A binder for this Rsd/AlgQ family anti-sigma factor from Alteromonas faced a mixed chemical problem. The site was largely helical, with methionine, phenylalanine and leucine side chains lying among many acidic ones, so nonpolar surface had to be covered in the close company of negative charge. The starting point was a 63-residue minibinder. All structures and binding outcomes described here were computed, not measured.

Target sequence: MLSTTEHKTSRGYEVSVVLNNWLNERQQLWVDYCSIAGLTANKSSESSPLPSNRQLASFCELMMDYVSAGHFEIFDILASEDPNGEALRESLYPQLLKTTDQALEFNDAYGGVEEIINPAMFERAVARLGETLAVRFELEDRIIQHLAERFMPIEVDSLS

Starting binder: MRKLTFKQKFVVYGLAFKLGLSPEEAQKLMEKYLSDEEIEALNNMEAEERIEAAYDLYKKIKA

Modelled complex:
């Protein structure tokens, strides 16, 4: 009994660690997004709404890491030995790919710049990125719920 | 070590995740297995093609 539970718990623990790390990155990514978008506390009194080059580079590297972890770690776990997970990935993948393209385009436009040359264009790009991230997070939430139901049954509060 | 665009770094991070390596180690492997021309070509790919390139490179290294 315990050896079977221990075996399942070991794999479920490994998946939960990966998921928790990924969700912590998402939380930090959203915090950093709000900072570069001027949506932080006291934004109404901000005298300089544009982020520094360091803030932009840091944000773009975090977004790169987060998006990469999705494609090369999380989505592989989703499809691994799970026909329902593979079907879910296939159904979401076109939209996931679109949001990945949009994220990498933003990163290459702003992640290595020495200064923002066109602030109005930057503000529109950041607003569009916010919409991209919202769509991405909704798609990812379906994956996260699936993985949680498969690998962390004792943590599921969906029985209401 | 060469400076990479974010599109090129995406492939490096893909290798790092698949092989359990640091980004620096993964970059050295990418540079060992891809020519300079192939590395530059990553910049002109769409996300799907770039993801496929990362998986193809991973498979080449594992072979």
């Amino acid at each position: 009994m315990l050896s079977t539970t221990e075996h399942k718990t070991s794999r479920g623990y490994e998946v939960s660690v990966v998921l928790n790390n990924w969700l912590n990155e998402r939380q930090q990514l959203w915090v950093d997004y709000c900072s570069i978008a001027g949506l932080t506390a006291n934004k109404s009194s901000e005298s300089s709404p544009l982020p520094s080059n360091r803030q932009l580079a840091s944000f773009c590297e975090l977004m790169m890491d987060y998006v990469s972890a999705g494609h090369f770690e999380i989505f592989d776990i989703l499809a691994s030995e799970d026909p329902n997970g593979e079907a879910l990935r296939e159904s979401l993948y076109p939209q996931l790919l679109k949001t990945t393209d949009q994220a990498l385009e933003f990163n290459d436009a702003y992640g290595g710049v020495e200064e923002i040359i066109n602030p109005a264009m930057f503000e529109r790009a950041v607003a569009r990125l916010g919409e991209t991230l919202a769509v991405r997070f909704e798609l990812e939430d379906r994956i996260i719920q699936h993985l949680a139901e498969r690998f962390m049954p004792i943590e599921v509060d969906s029985l209401s | 070590m060469r400076k990479l665009t974010f599109k090129q770094k995406f492939v490096v991070y893909g290798l790092a995740f698949k092989l359990g390596l640091s980004p620096e180690e993964a970059q050295k492997l990418m540079e060992k297995y891809l020519s300079d021309e192939e590395i530059e070509a990553l910049n002109n790919m769409e996300a799907e093609e770039r993801i496929e390139a990362a998986y193809d490179l991973y498979k080449k290294i594992k072979a």

Each mutant was compared with the parent sequence, meaning the best design up to that point.

## K7M

Lys7, in the binder's first helix, formed a salt bridge with target Asp108. K7M was predicted to bind much more loosely and was dropped. The mutant had no reliable modelled pose, so its contacts could not be read. Losing a positive charge beside an acidic surface may have contributed.

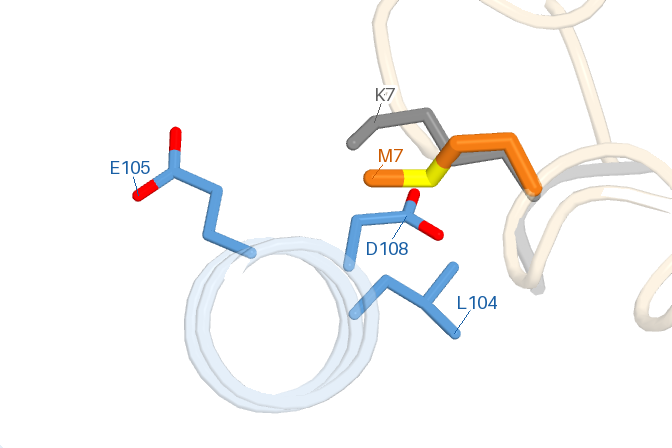
K7M overlaid on the parent's pose near target Leu104, Glu105 and Asp108, with the old side chain gray, the new one orange and target residues blue. In every panel, a dashed line is a polar contact in that particular model; the text goes by what most predictions agree on, which may be fewer bonds.

## E48F

Glu48, in the binder's fourth helix, rested against target Leu97. Engineered into the parent sequence, E48F sharply loosened predicted binding and was discarded. Again no trustworthy pose emerged. A nonpolar neighbor might seem to invite phenylalanine, but the rigid ring may have been hard to accommodate.

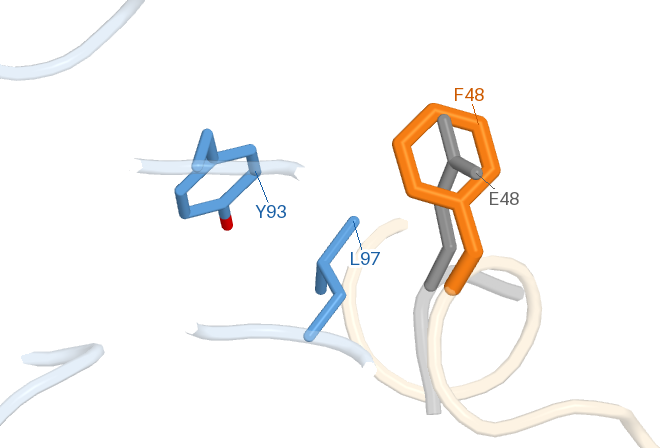
E48F overlaid on the parent's pose near target Tyr93 and Leu97.

## Y13K

Binder Tyr13, in the first helix, lay against target Met64 and Asp65. The computed result for Y13K was improved binding, and this mutant became the parent sequence. Lys13 touched target Asp65 and Ser68 and made a salt bridge with the aspartate, while binder Phe10 gained contact with target Val67. A flexible polar side chain probably suited this spot better than an aromatic ring.

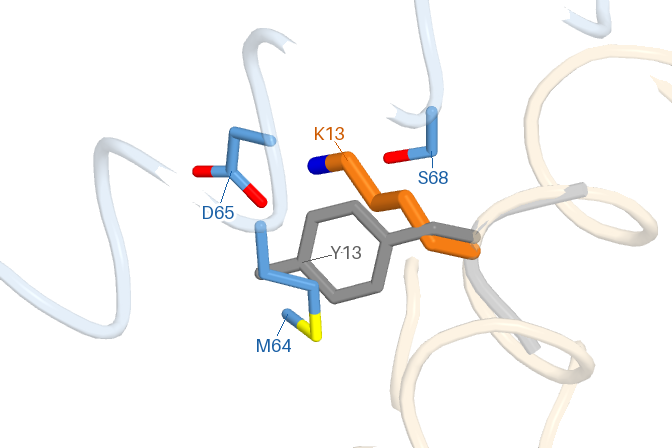
Y13K with target Met64, Asp65 and Ser68.

## K13N

Next, K13N replaced that lysine and its bridge to target Asp65. Against the parent sequence, it was a predicted tie, so lysine stayed. Asn13 hydrogen-bonded to target Asp65 and Ser68, suggesting that this position needed polar complementarity more than a formal charge.

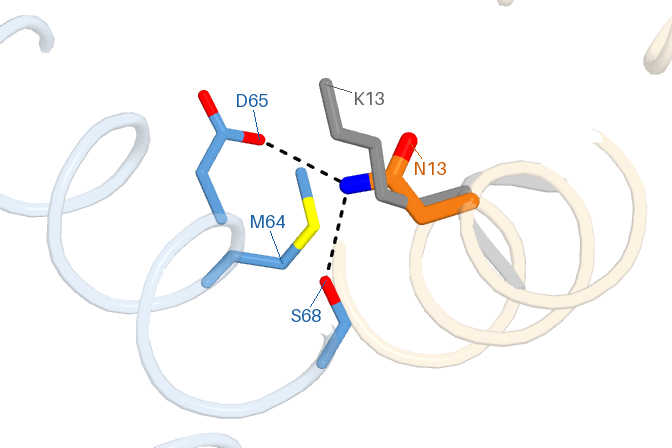
K13N with target Met64, Asp65 and Ser68.

## E46K and R50L

Binder Glu46, in a loop, sat near the like charge of target Asp101, while Arg50 in the fourth helix grazed target Asp101 and Leu104. Together, E46K and R50L were expected to leave the binder holding more tightly, and both were carried forward.

Lys46 only brushed target Asp101 and Glu105, and Leu50 only brushed Leu104. Binder Phe10 traded target Val67 for Met64, and binder Ala47 gained packing against target Asp101. Relief of charge repulsion was a plausible reason, although neither replacement was tested alone.

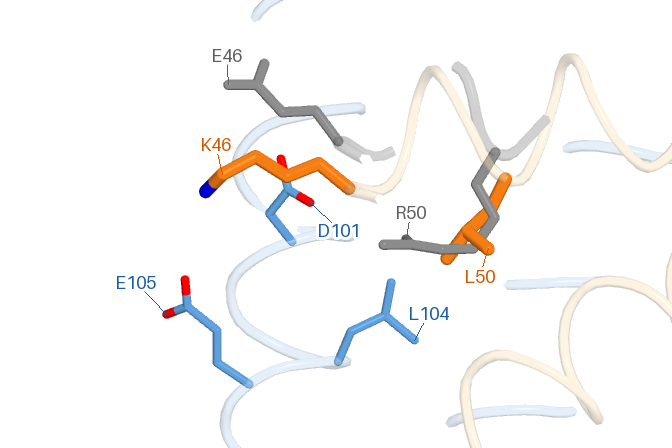
E46K and R50L with target Asp101, Leu104 and Glu105.

## K18P

Binder Lys18, in the first helix, paired with target Asp76. In the K18P mutant, the modelled hold on the target was about the same, and the parent was retained. Pro18 made no lasting contact, and binder Phe10 lost target Met64. The salt bridge apparently added little, as is common when water competes for both charges.

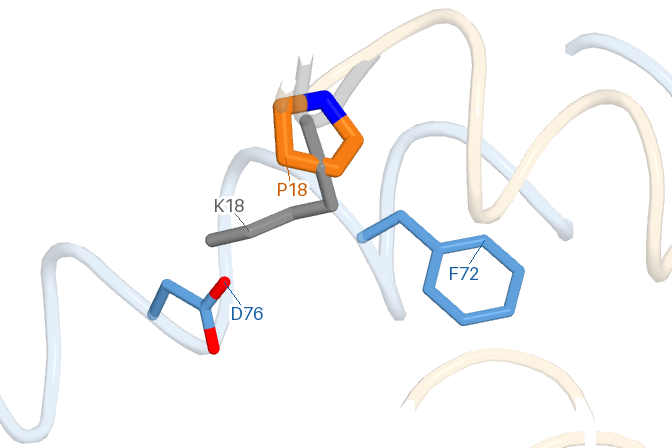
K18P with target Phe72 and Asp76.

## E48I

E48I returned to the binder glutamate beside target Leu97. This mutant was predicted to bind much like the parent sequence and was not adopted. Ile48 kept the leucine contact, while binder Lys46 gained packing on target Asp101 and a salt bridge to Glu105, without evident benefit. Since isoleucine was tolerated, phenylalanine's problem was more likely its shape than the loss of charge.

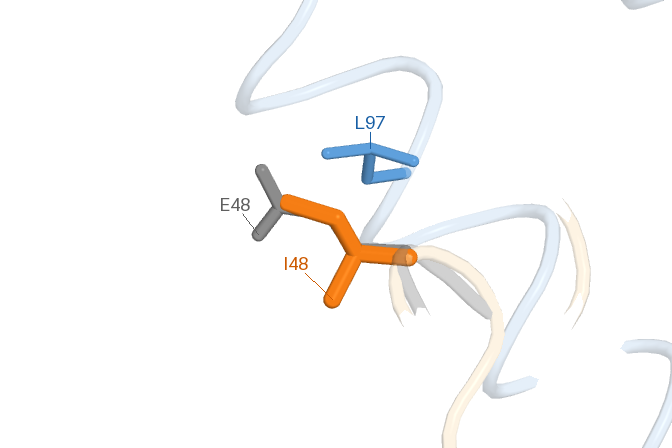
E48I with target Leu97.

## K7N and K18L

Binder Lys7 and Lys18 bridged to target Asp108 and Asp76, respectively. Introduced together, K7N and K18L loosened predicted binding and were set aside. Asn7 merely skimmed target Leu104, and Leu18 settled against target Phe72. The earlier single replacements made position 7 the likelier cause, but this pair could not establish that.

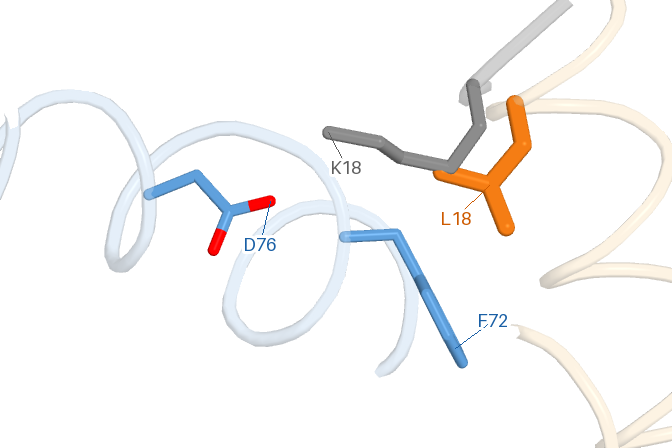
K18L with target Phe72 and Asp76.

## F6Y and Y55L

Binder Phe6, in the first helix, touched target Cys60, Glu61, Met64, Asn107 and Gly111. Binder Tyr55, in the fourth, lay on target Phe72 and hydrogen-bonded to Asp76. With F6Y and Y55L, computed binding was essentially unaffected, and neither was kept. Tyr6 lost Glu61 but hydrogen-bonded to the Gly111 backbone, while Leu55 retained only the Phe72 contact. Both may have been neutral, or a gain may have offset a loss.

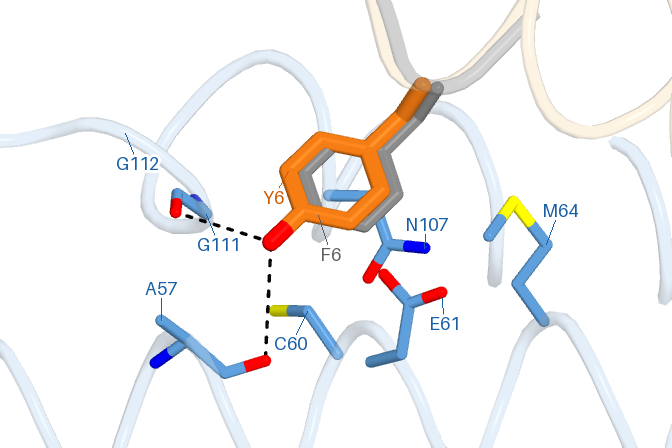
F6Y with target Ala57, Cys60, Glu61, Met64, Asn107, Gly111 and Gly112.

## G14I and E48Y

Binder Gly14, in the first helix, scarcely reached target Phe72, and binder Glu48 still lay against target Leu97. Against the parent sequence, G14I with E48Y lost heavily on predicted binding and was rejected.

Ile14 pressed on Phe72, but Tyr48 hardly met Leu97. Despite new contacts elsewhere, binder Phe10 lost target His71 and Phe72, and binder Phe17 lost target Ser68. Isoleucine may have wedged the helix away, or a ring at position 48 may again have fitted poorly.

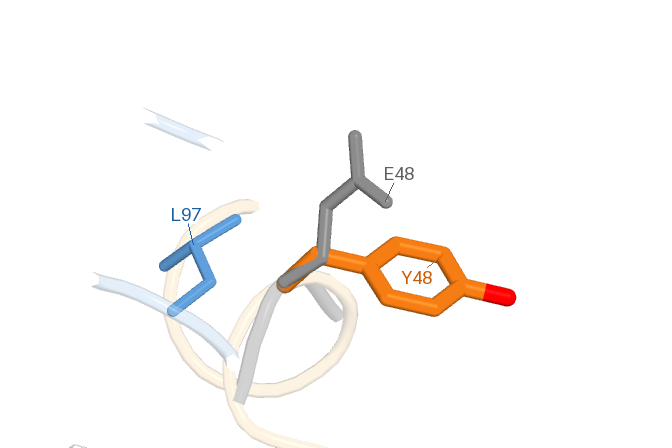
E48Y with target Leu97.

## A47L

Binder Ala47, in the fourth helix, nestled against target Thr100 and Asp101, hydrogen-bonding to the latter through the backbone. A47L was expected to leave the binder far more weakly attached and was abandoned. Leu47 reached target Leu97 as well, but the backbone bond vanished. Binder Lys7 also lost its salt bridge, and binder Phe10 lost target His71 and Thr100. The larger side chain probably prevented close approach.

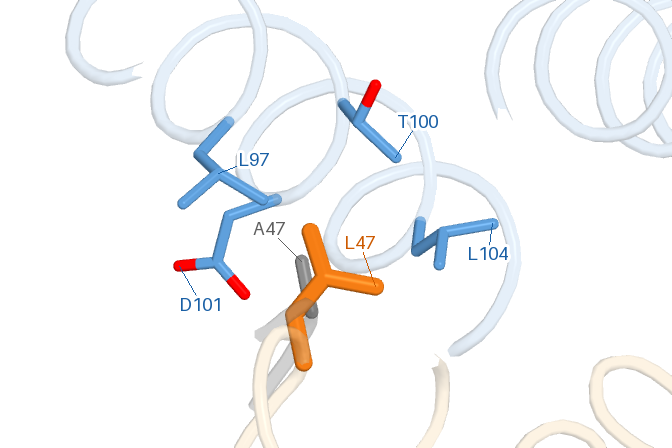
A47L with target Leu97, Thr100, Asp101 and Leu104.

## K13R and K18R

Binder Lys13 and Lys18 formed salt bridges with target Asp65 and Asp76. In the mutant carrying K13R and K18R, the predicted hold was little changed, so both lysines remained. Arg13 bridged target Glu61 and Asp65 and touched Met64, while Arg18 kept the Asp76 pairing. Conserving both charges seemed to conserve their contribution.

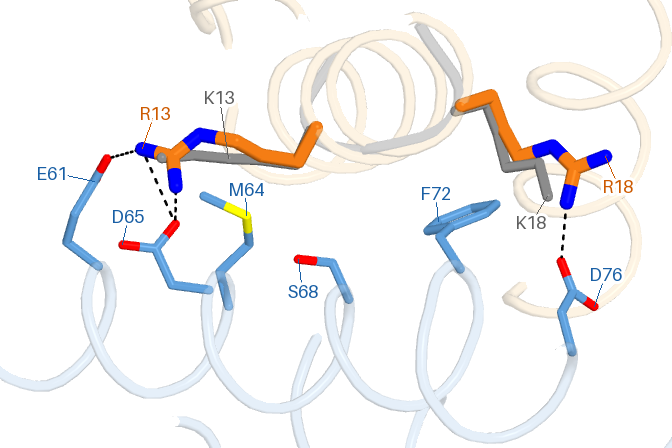
K13R and K18R with target Glu61, Met64, Asp65, Ser68, Phe72 and Asp76.

## F6W

F6W replaced the binder ring lying among target Cys60, Glu61, Met64, Asn107 and Gly111. This mutant was predicted to bind more tightly and became the parent sequence. Trp6 kept those neighbors and hydrogen-bonded to the Asn107 backbone. Indole offers both a broad face and an NH donor, which probably suited this partly polar pocket.

Binder Lys18 gained contact with target Phe72, while binder Ala47 lost packing on target Asp101. Binder Lys7 lost its bridge to target Asp108, so that bridge alone could not readily explain the earlier sensitivity of position 7.

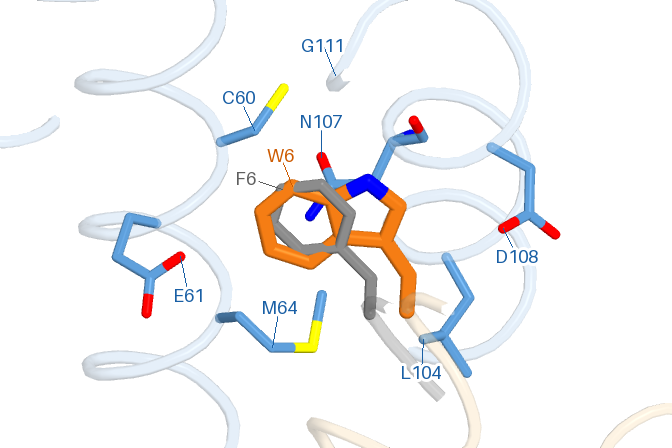
F6W with target Cys60, Glu61, Met64, Leu104, Asn107, Asp108 and Gly111.

## K9R and K46M

Binder Lys9, in the first helix, paired with target Glu61, and binder Lys46 now leaned on target Asp101. Built into the parent sequence, K9R and K46M preserved predicted binding and were not retained. Both interactions survived, though binder Lys18 lost target Phe72. This hinted that position 46 did not need a positive charge.

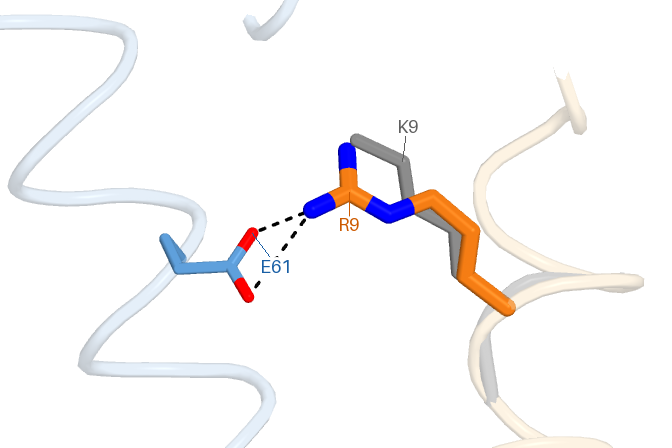
K9R with target Glu61.

## F17Q

Binder Phe17, in the first helix, covered target Ser68, Ala69 and Phe72. The computed effect of F17Q on binding was negligible, and phenylalanine stayed. Gln17 touched target Phe72 and Glu73 and hydrogen-bonded to the glutamate, perhaps making up for the lost ring.

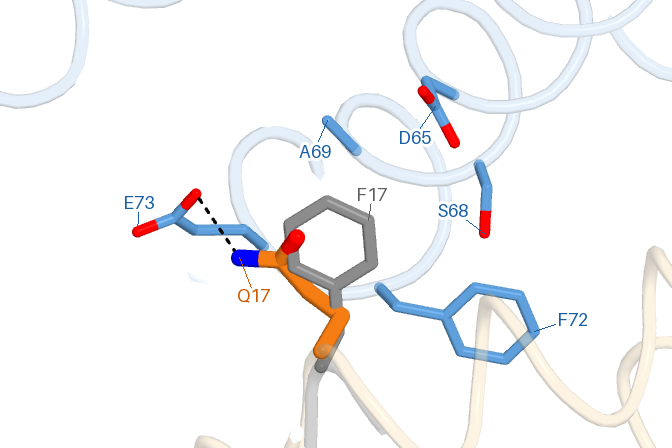
F17Q with target Asp65, Ser68, Ala69, Phe72 and Glu73.

## E48L

Binder Glu48 still touched target Leu97 when E48L was tried. It drew level with the parent sequence in predicted binding and was not taken up. Leu48 kept the same neighbor. As with isoleucine, an aliphatic chain apparently fitted without adding anything.

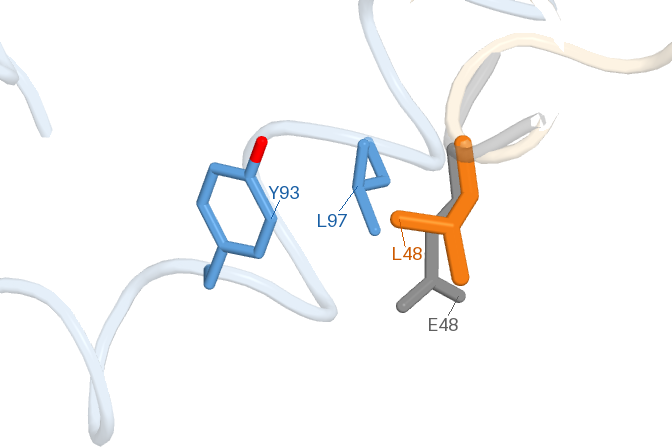
E48L with target Tyr93 and Leu97.

## A47S

Binder Ala47 touched target Thr100 and retained its backbone bond to Asp101. A47S was expected to leave the binder just as firmly attached, so alanine remained. Ser47 kept both interactions and added hydrogen bonds to target Asp101 and the Leu97 backbone. Small size probably let it fit, while the new bonds may only have repaid the cost of shedding water.

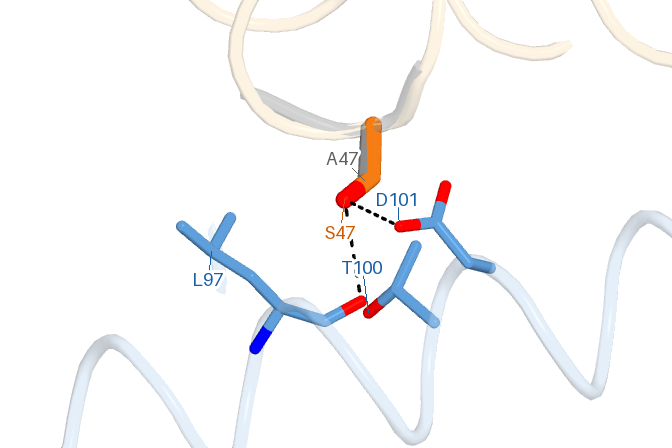
A47S with target Leu97, Thr100 and Asp101.

## F10T

Binder Phe10, in the first helix, spanned target Met64, Ser68, His71, Phe72 and Thr100. In the F10T mutant, the modelled hold was roughly unchanged, and the parent was kept. Thr10 made only glancing contact with target Met64, Phe72 and Leu104, while binder Ala47 regained packing on target Asp101. The contacts did not explain why losing the ring cost so little.

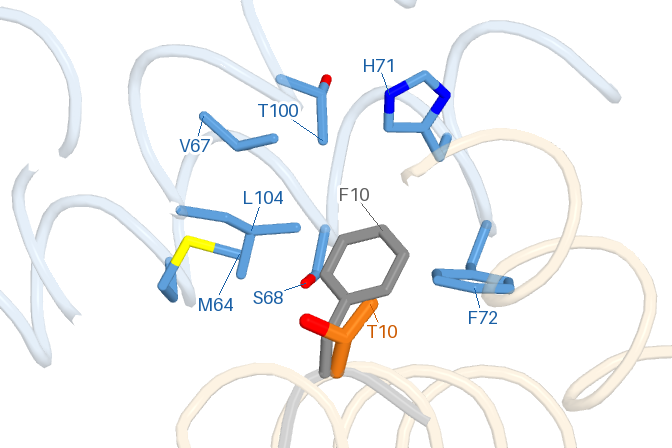
F10T with target Met64, Val67, Ser68, His71, Phe72, Thr100 and Leu104.

## The resulting design

The best design carried F6W, Y13K, E46K and R50L. It had a confidently modelled interface and was predicted to bind far better than the starting binder.

Final sequence: MRKLTWKQKFVVKGLAFKLGLSPEEAQKLMEKYLSDEEIEALNNMKAEELIEAAYDLYKKIKA

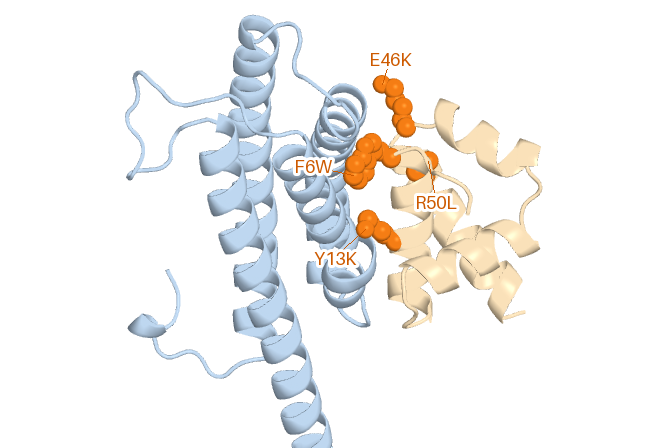
The final complex, with the target pale blue, the binder pale orange and side chains that differ from the start as orange spheres.

The predictions favored tryptophan at binder position 6, against target Met64 and bonded to the Asn107 backbone, and a polar residue at 13 facing target Asp65. They also favored a small residue at 47, beside target Thr100 and Asp101, and the Lys46 and Leu50 pair, possibly because it removed an acid near Asp101.

Binder Phe10, Phe17, Ile51, Ala54 and Tyr55 surrounded target Phe72, although the rings at 10 and 17 were individually replaceable. Binder Lys9 and Lys18 met target Glu61 and Asp76, but extra salt bridges or hydrogen bonds did not reliably improve predicted binding.

The models argued for keeping binder Lys7 and for avoiding bulk at 47, aromatic rings at 48 and, less certainly, a large side chain at 14.